# Editing an antibody against an HPF/RaiA family protein

A glutamate juts from the middle of an acid-rich helix, with a lysine one turn further along. It marks the site explored here, on an HPF/RaiA family ribosome-associated protein from a Candidatus Woesearchaeota archaeon. The binder was an antibody Fv, numbered sequentially along each chain. Every structure and binding outcome below came from computation, with nothing measured at the bench.

Target sequence: MNEIQYSGISDLNEEERDTLNEISSKSYEKIKNLLKKDDTTVSVHIKTYRQKGEKKKYSVTVKALAPATSIFRSGTTNWIFANALNDAFDRVQNEIKNHFKM

Starting antibody: VH: QVQLVQSGGEVKKPGASVKVSCKASGYTFTNYYISWVRQAPGQGLEWMGWIDPDDGNTNYEQKFQGRVTMTTDTSTGTAYMELRSLTSDDTAVYYCARKGVSSRGSGGHSRLDVWGQGTTVTVSS VL: DIQLTQSPDSLAVSLGERATINCKSSQSLYNSQVELYYLAWYQQKPGQPPKLLIYWAKSRASGVPDRFSGSGSGTDFTLTISSLQAEDVAVYYCQQGYNRPLTFGGGTKVDIK

Here is the predicted structure of the unmutated complex.
């Protein structure tokens, strides 16, 4: 069962897709611990915007939810994929902490 | 230049402990996991665990749970592996190795791209 | 735990000839969501640490000669040395990074015939 779901990965190269898997897997465990729900689901949606000369900008949307919880969502944009991804996950984690007064 | 330099070889008696150091240079230490892998004489490679220097989280192979402690000192860029209750079966070369991805707290699960030179630990009575 | 079985245990090949090393996994190493095979190959010469050769089944690490290639999918993977050189005498290991714990194959010793 896929507890983490990805979409929009077709324009990511192999390094970026590996980065996606690693950062998201680590961040999923943190989110699951914050929500205290084993059936937590995380969705990560990526849009890439390509410029002349192969420069890419990334838009990353992260959504976290579990049964009977609010939906926690963030969106970030960055020229560096790992930064966009980490920032999006950091914002979701902060949203959860703020919601539960942690 | 990315390097991992390990402490020197050690001879220990059964029941003792050993602590091996792994000094990293040439990259941002907290961005990459450090794995520890050992190799008994004439044998293959055995993964012992890894540590995330960013937050100190560890993951140990089940065989070593309770006997191993992995730590880091981020101020010096040094990883440590301590193995306790040594037996002759622990005689091996111990390697530290970096996960091969350059993003924060990340790394491909698929590869170890930089290895230390190895530390020989001999356990004899 | 994912078990990796390498074959053969040892291999003797004449200089300039092809060497083929197989690695079979007890389960698939393919992550379909990111479309990557989590298999790596290492070379280890006597008295030296392992050196990364191939990752994601097929990608050569920086500085690795073109004669080294990786192939395979799912559970069955191959390291090929297209024209064996004297400096290629070593033990070769496959390693999976799909699931924890990380595991290695038993190794294949390659010698010159």
């Amino acid at each position: 069962m896929n507890e983490i779901q990805y979409s929009g990965i077709s324009d990511l190269n192999e390094e970026e897709r590996d980065t996606l898997n690693e950062i998201s897997s680590k961040s999923y465990e943190k989110i699951k611990n914050l929500l205290k729900k084993d059936d937590t689901t995380v969705s990560v949606h990526i849009k890439t915007y390509r410029q002349k000369g192969e420069k890419k900008k990334y838009s990353v949307t992260v959504k976290a939810l579990a049964p009977a919880t609010s939906i926690f969502r963030s969106g970030t944009t960055n020229w560096i994929f790992a930064n966009a991804l980490n920032d999006a996950f950091d914002r979701v984690q902060n949203e959860i902490k703020n919601h539960f007064k942690m | 230049q990315v390097q991992l330099v390990q402490s020197g070889g050690e001879v220990k008696k059964p029941g003792a402990s050993v602590k091996v150091s792994c000094k990293a240079s040439g990259y941002t230490f907290t961005n990459y996991y450090i794995s520890w892998v050992r190799q008994a004489p004439g044998q293959g490679l055995e993964w012992m665990g890894w540590i995330d220097p960013d937050d100190g989280n560890t993951n140990y192979e089940q065989k070593f749970q309770g006997r191993v402690t992995m730590t880091t000192d981020t101020s010096t860029g040094t990883a440590y592996m301590e193995l306790r209750s040594l037996t002759s079966d622990d005689t091996a070369v111990y390697y530290c190795a970096r996960k091969g991805v350059s993003s924060r707290g990340s790394g491909g699960h698929s590869r170890l791209d930089v290895w230390g030179q190895g530390t020989t630990v001999t356990v004899s009575s | 735990d994912i078990q990796l079985t390498q074959s053969p245990d040892s291999l003797a090949v004449s200089l300039g000839e092809r060497a083929t090393i197989n690695c079979k996994s007890s389960q698939s190493l393919y992550n379909s969501q990111v479309e990557l095979y989590y298999l790596a190959w290492y070379q280890q010469k006597p008295g030296q640490p392992p050196k990364l050769l191939i990752y994601w089944a097929k990608s050569r690490a920086s500085g690795v000669p073109d004669r080294f290639s990786g192939s395979g999918s799912g559970t069955d993977f191959t390291l090929t040395i297209s024209s064996l050189q004297a400096e290629d005498v070593a033990v070769y290991y496959c390693q999976q990074g799909y699931n924890r714990p990380l595991t290695f194959g038993g190794g294949t010793k390659v010698d010159i015939k």

In the starting model, heavy-chain loops met target E15, D18, E22 and K26 and reached across to N86 and D90. The light chain covered the target's E14 to N21 stretch and a neighbouring strand. Each round edited the parent sequence, meaning the best design so far.

## Round 1

Heavy-chain D55A and R104L were examined with light-chain Y38F. Predicted binding was greatly diminished.

In the parent sequence, D55 formed a salt bridge with target K26, R104 formed one with target D90, and Y38 hydrogen-bonded to target D18 and N21. The edits stripped away the charges and hydroxyl behind those contacts. The variant had no reliable pose, and the blame could not be divided.

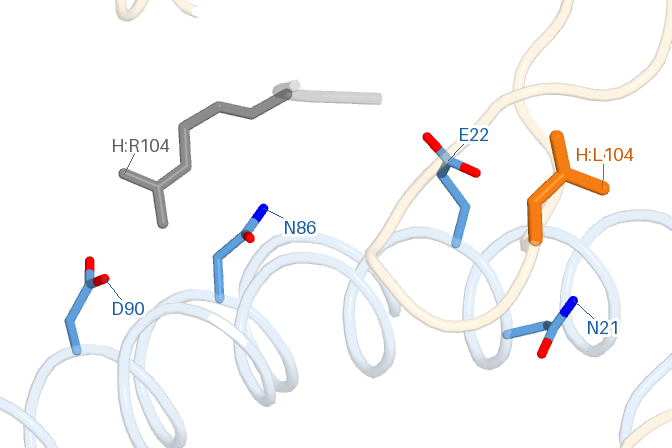
Heavy-chain R104L, laid onto the earlier pose, near target N86 and D90, with the old side chain gray, the new one orange and target residues blue. Only one of the repeated predictions is pictured each time, with dashes for its possible hydrogen bonds; a bond that most other predictions lack is treated as absent in the text.

## Round 2

Next came light-chain L36G, and predicted affinity worsened sharply.

This CDR-L1 leucine had rested against target E14, R17 and D18. Charged side chains have hydrocarbon stems on which a leucine can pack. Glycine offered no such surface and probably loosened the loop too, and the model found no convincing placement for the antibody.

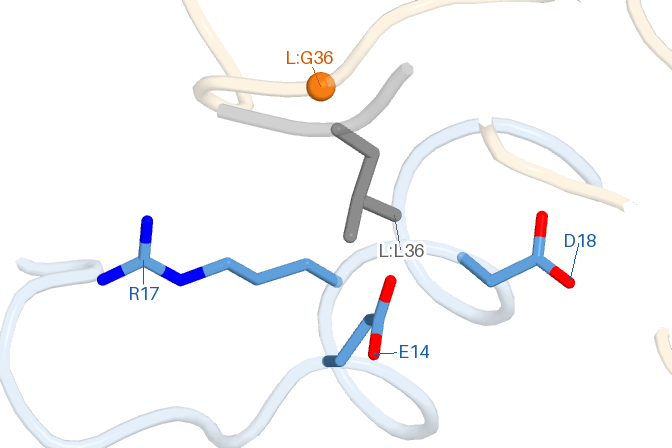
Light-chain L36G beside target E14, R17 and D18.

## Round 3

Heavy-chain G107Y and light-chain V34N were assessed together, and the variant was predicted to fall far short of the parent sequence.

V34 had nestled among target Y6, R17 and N21, with a backbone hydrogen bond to R17, while G107 only grazed target D18 and E22. A polar group in the valine's niche or a bulky ring in CDR-H3 could each have hurt, but no dependable pose emerged to tell which.

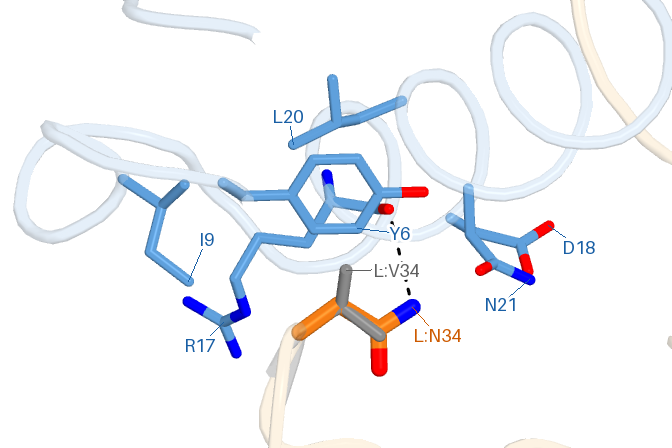
Light-chain V34N among target Y6, R17, L20 and N21.

## Round 4

With heavy-chain H109R and light-chain Y98V built in, the antibody was expected to be a tighter partner.

H109 had packed against target E22 and hydrogen-bonded to it. Arginine kept the packing, made a backbone hydrogen bond and added a salt bridge, a natural match for glutamate. Light-chain position 98 had no lasting target contact before or after. Arginine was the likelier contributor, though this round could not isolate it. Both edits were carried forward.

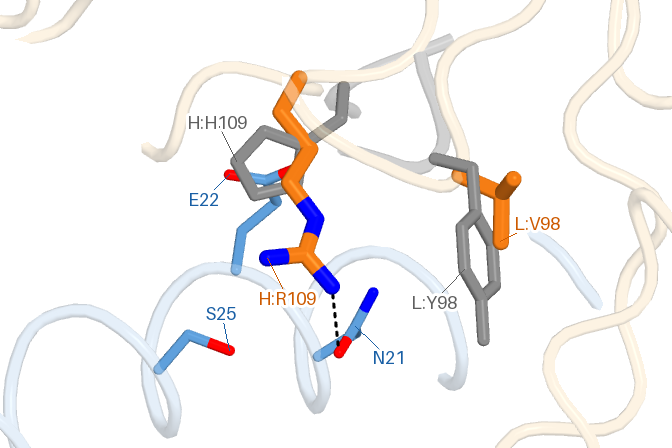
Heavy-chain H109R and light-chain Y98V, with target N21, E22 and S25.

## Round 5

With heavy-chain R109S and light-chain V34D and L36H, the modelled association deteriorated badly.

Serine gave up the arginine's salt bridge to target E22. The other edits put polar groups where valine and leucine had packed around target R17, close to the acidic E14 and D18. No trustworthy pose remained, and any of the three could have been responsible.

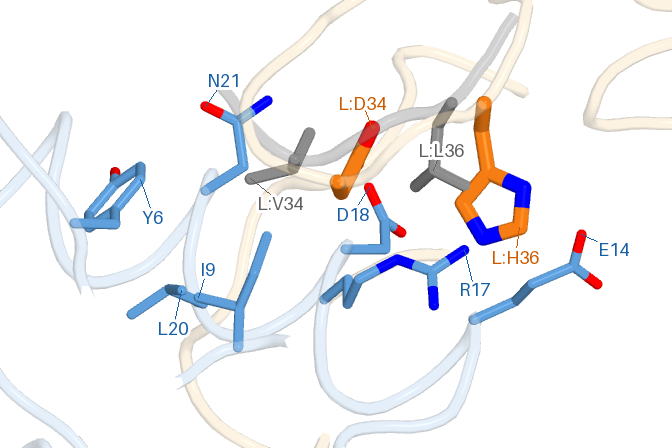
Light-chain V34D and L36H, laid onto the earlier pose, near target Y6, E14, R17 and D18.

## Round 6

Heavy-chain N57D and K99R were tried alongside light-chain Y37Q. Predicted binding was enhanced.

None of the old residues held a steady target contact in the parent sequence, although K99 had reached target E22 in the starting model. R99 restored that salt bridge, perhaps helped by arginine's reach and broad charged tip. D57 brought a negative charge just within touch of target K26, while Q37 made no stable contact. The credit stayed shared, and all three edits were kept.

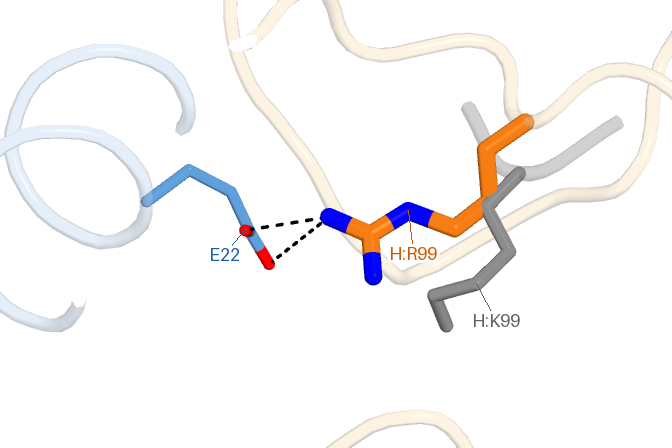
Heavy-chain K99R beside target E22.

## Round 7

Heavy-chain D113E was tested alone. Predicted affinity improved.

Neither acid held onto the target, so the effect appeared indirect. Heavy-chain R99 gained salt bridges to target E15 and D18, and heavy-chain G107 gained a backbone hydrogen bond to target E22, while its neighbour G108 lost one to target D18. The longer side chain at the base of CDR-H3 may have shifted how the loop sat. E113 joined the parent sequence.

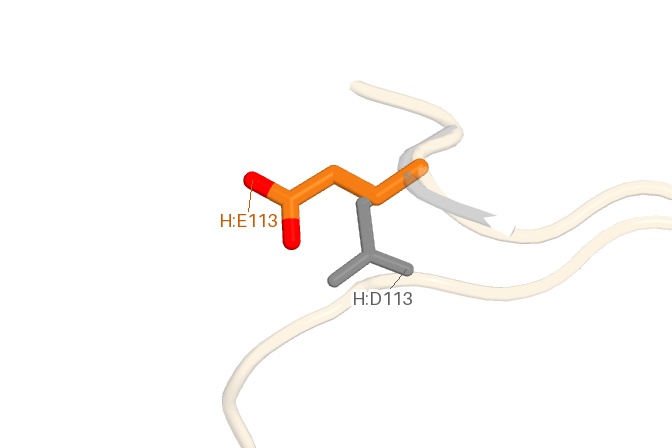
Heavy-chain D113E, with no target residue close enough to be drawn.

## Round 8

Heavy-chain R109H was assessed next, and the variant underperformed the parent sequence in the prediction.

R109 had packed on target E22 and made a backbone hydrogen bond to it. Histidine kept neither contact, and heavy-chain G107 also lost its bond to E22. This single reversal supported arginine's role in round 4, suggesting that a long, positive side chain suited the spot better than a short, mostly neutral ring.

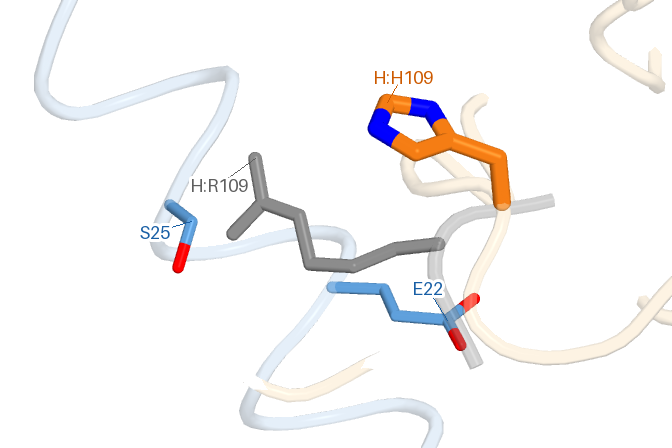
Heavy-chain R109H near target E22 and S25.

## Round 9

Light-chain L36S was predicted to give the target a much looser partner.

Serine merely brushed target E14 and R17, where leucine had packed on both and on D18. Heavy-chain R99 lost its salt bridge to target E15, and new packing of heavy-chain D57 on target K26 did not compensate. Together with round 2, this pointed to a need for nonpolar bulk at light-chain position 36.

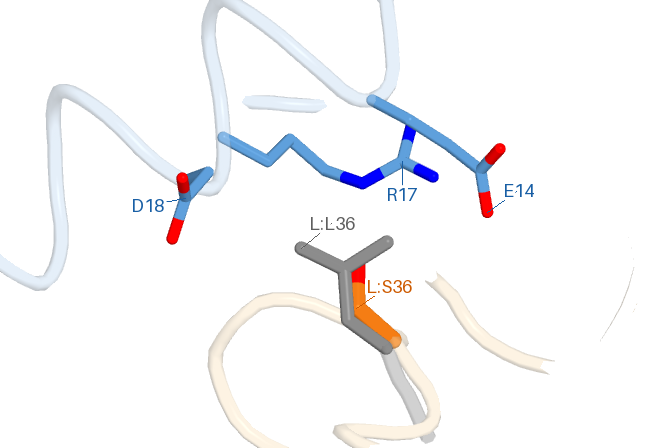
Light-chain L36S facing target E14, R17 and D18.

## Round 10

With heavy-chain V101Y, G105L and G107Y, the computed association weakened greatly.

Y101 lost the valine's faint touch on target E15. L105 gained a backbone hydrogen bond to target T19, but Y107 gave up the glycine's bond to target E22. Heavy-chain R104 also let go of target N86, and heavy-chain D57 lost the salt bridge it had by then formed with target K26. The added bulk plausibly reshaped CDR-H3, whose glycines allowed tight turns.

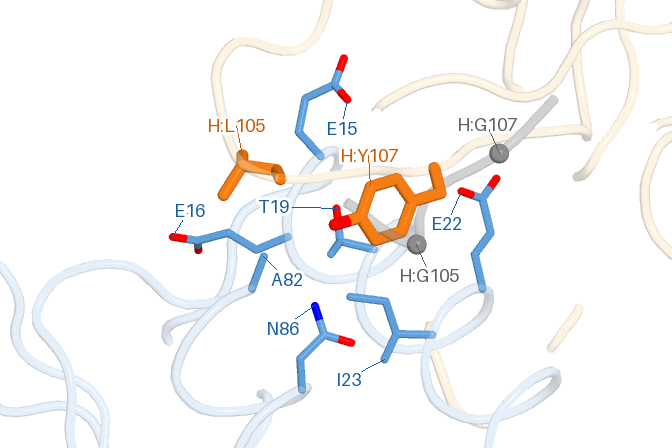
Heavy-chain G105L and G107Y near target T19, E22, I23 and N86, with the old binder laid onto the new pose.

## Round 11

Heavy-chain D57T and R104F were examined as a pair. Modelled binding was strongly reduced.

Threonine could not replace the salt bridge to target K26. Phenylalanine abandoned the arginine's contacts with target N86 and D90 and settled against target E15 and E16 instead. Light-chain E35 gained a salt bridge to target R17, but heavy-chain G107 lost its bond to target E22. Removing either charge could have driven the decline.

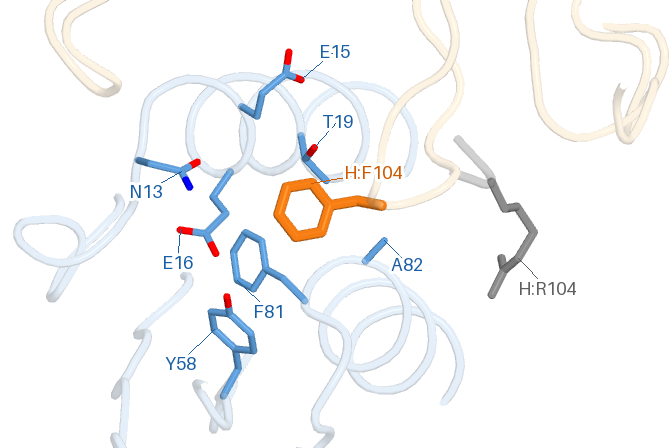
Heavy-chain R104F near target E15, E16 and T19, with the old binder laid onto the new pose.

## Round 12

This round combined heavy-chain D55N and R109Y with light-chain S59T. Predicted affinity fell steeply.

D55 had bridged target K26 and K30, whereas asparagine, similar in shape but neutral, held neither. Y109 lost the hold on target E22, and light-chain position 59 still only skimmed target E14. Heavy-chain R104 also came away from target N86 and D90, despite being unedited. The two lost charges were the likeliest causes.

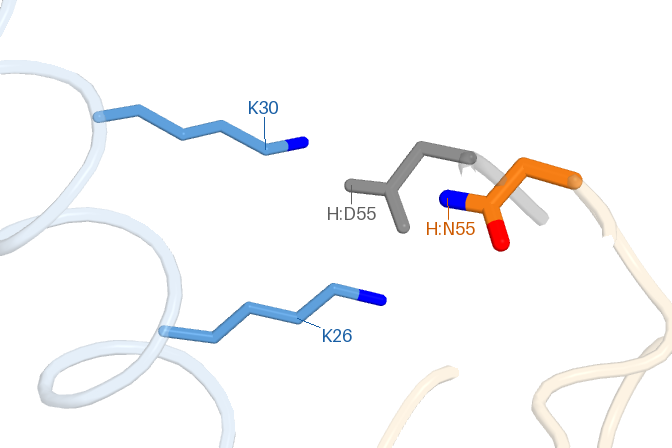
Heavy-chain D55N near target K26 and K30.

## Round 13

Heavy-chain D52A and R104P were assessed with light-chain Y38R, and the variant was predicted to trail the parent sequence by a wide margin.

A52 lost the salt bridge to target K26, and P104 lost the contacts with target N86 and D90. R38 looked reasonable locally, bridging to target D18 and still hydrogen-bonding to N21. Heavy-chain D54 picked up target K26, but heavy-chain D57 released it and heavy-chain R99 lost target E15. The new salt bridges apparently could not offset the disruption.

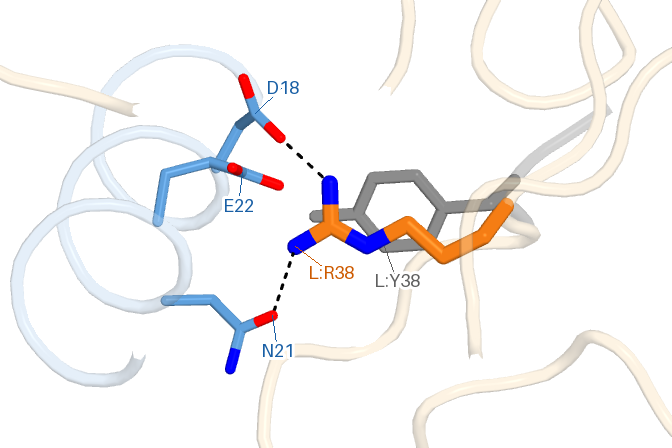
Light-chain Y38R beside target D18, N21 and E22.

## Round 14

Given heavy-chain S106Q and light-chain L36V and S59N, the antibody was expected to be a far looser partner.

Valine, though nonpolar, hardly reached target E14 and R17, suggesting that leucine's length mattered too. N59 gained a hydrogen bond to target E14. Position 106 traded glancing contacts with target E22 and I23 for one with A82, and heavy-chain R104 lost its backbone bond to target N86. Valine was a plausible culprit, but was not tested alone.

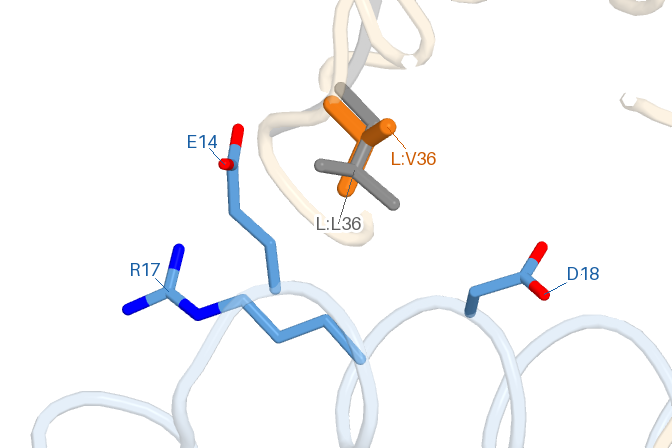
Light-chain L36V facing target E14, R17 and D18.

## Round 15

With heavy-chain S103T and R109K, the modelled association seemed to hold.

Threonine packed on target A82, which serine had only brushed. Lysine lay loosely near target E22, S25 and K26, without the arginine's close contacts, and light-chain Y38 lost its packing on target D18. Keeping the positive charge may have been enough, or threonine may have offset a loss. The parent sequence stayed unchanged.

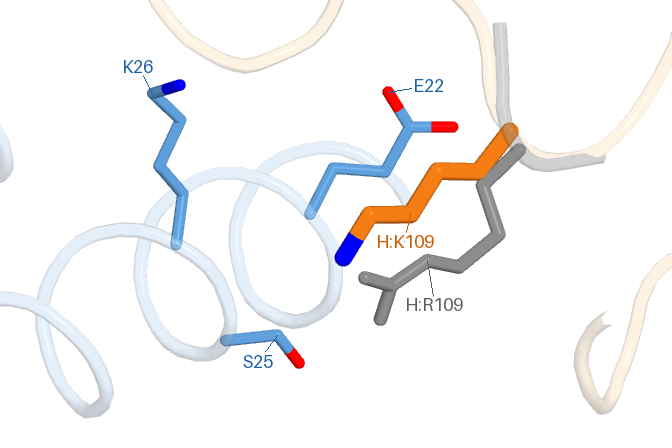
Heavy-chain R109K near target E22, S25 and K26.

## Round 16

Heavy-chain R104L, S106N and R109N were examined together. Predicted binding dropped substantially.

L104 left target N86 and D90 for E15, much as phenylalanine had. N106 packed on target I23, but N109 scarcely met target E22. Heavy-chain D57 and G107 also lost their bonds to target K26 and E22, respectively. Taking two positive charges from a loop facing so many acids probably cost more than the new packing returned.

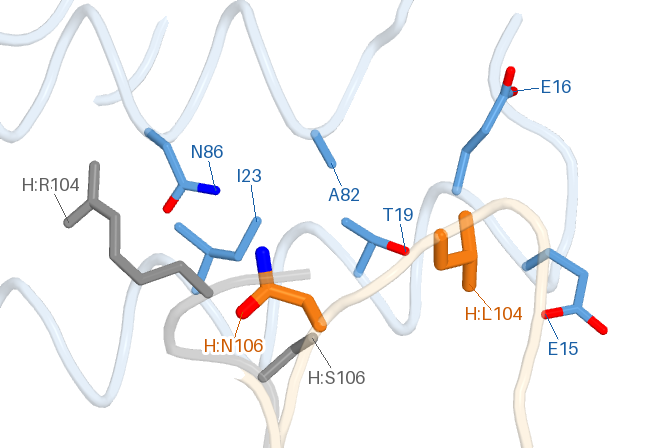
Heavy-chain R104L and S106N near target E15, I23 and N86, with the old binder laid onto the new pose.

## Round 17

Heavy-chain Y33E was tested on its own. Predicted affinity worsened.

Like tyrosine, glutamate made only marginal contact with target K26, and no salt bridge formed. Heavy-chain R109 gained packing on K26, but heavy-chain R99 lost target E15 and D18, and heavy-chain G107 lost its bond to target E22. The ring may have supported CDR-H3, or the new acid may have drawn R99 away.

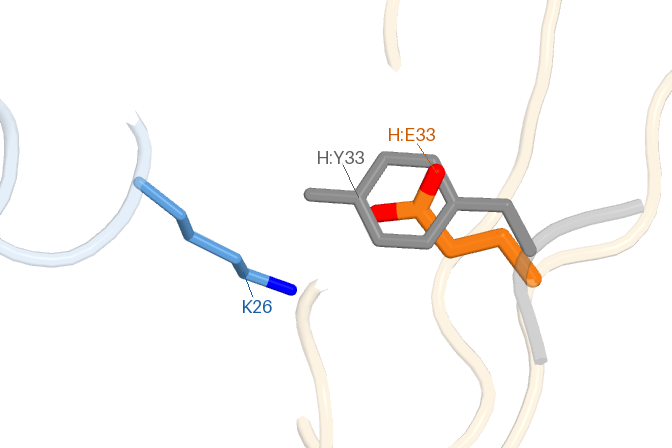
Heavy-chain Y33E near target K26.

## What this target wants

The best design was the one from round 7, carrying heavy-chain N57D, K99R, H109R and D113E with light-chain Y37Q and Y98V. It was predicted to bind far better than the starting antibody, with a confidently modelled interface.

Final antibody: VH: QVQLVQSGGEVKKPGASVKVSCKASGYTFTNYYISWVRQAPGQGLEWMGWIDPDDGDTNYEQKFQGRVTMTTDTSTGTAYMELRSLTSDDTAVYYCARRGVSSRGSGGRSRLEVWGQGTTVTVSS VL: DIQLTQSPDSLAVSLGERATINCKSSQSLYNSQVELQYLAWYQQKPGQPPKLLIYWAKSRASGVPDRFSGSGSGTDFTLTISSLQAEDVAVYYCQQGVNRPLTFGGGTKVDIK

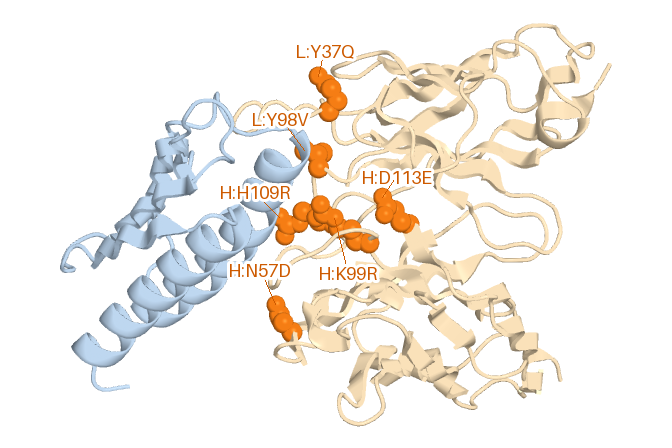
The whole final complex, with the target pale blue, the binder pale orange and side chains that differ from the start shown as orange spheres.

The predictions favored positive charge in CDR-H3. Heavy-chain R99 bridged target E15, D18 and E22, R111 bridged E15 and D18, and R104 reached N86 and D90. Heavy-chain position 109 favored arginine beside target E22, with lysine tolerated in one paired edit. Opposite target K26, heavy-chain D52, D55 and D57 formed an acidic cluster, with D55 also reaching K30.

On the light chain, the models favored leucine at position 36, against the stems of target E14, R17 and D18. Light-chain V34 and W56 supplied further packing, while N31, Q33 and Y38 added hydrogen bonds. Away from direct contact, heavy-chain position 113 preferred glutamate to aspartate.

The clearest things to avoid were shrinking light-chain L36, returning heavy-chain R109 to histidine and putting glutamate in place of heavy-chain Y33. The predictions also disfavored neutralizing heavy-chain R104 or the acidic cluster, making light-chain V34 polar and crowding the CDR-H3 glycines, although those warnings rested on combined edits.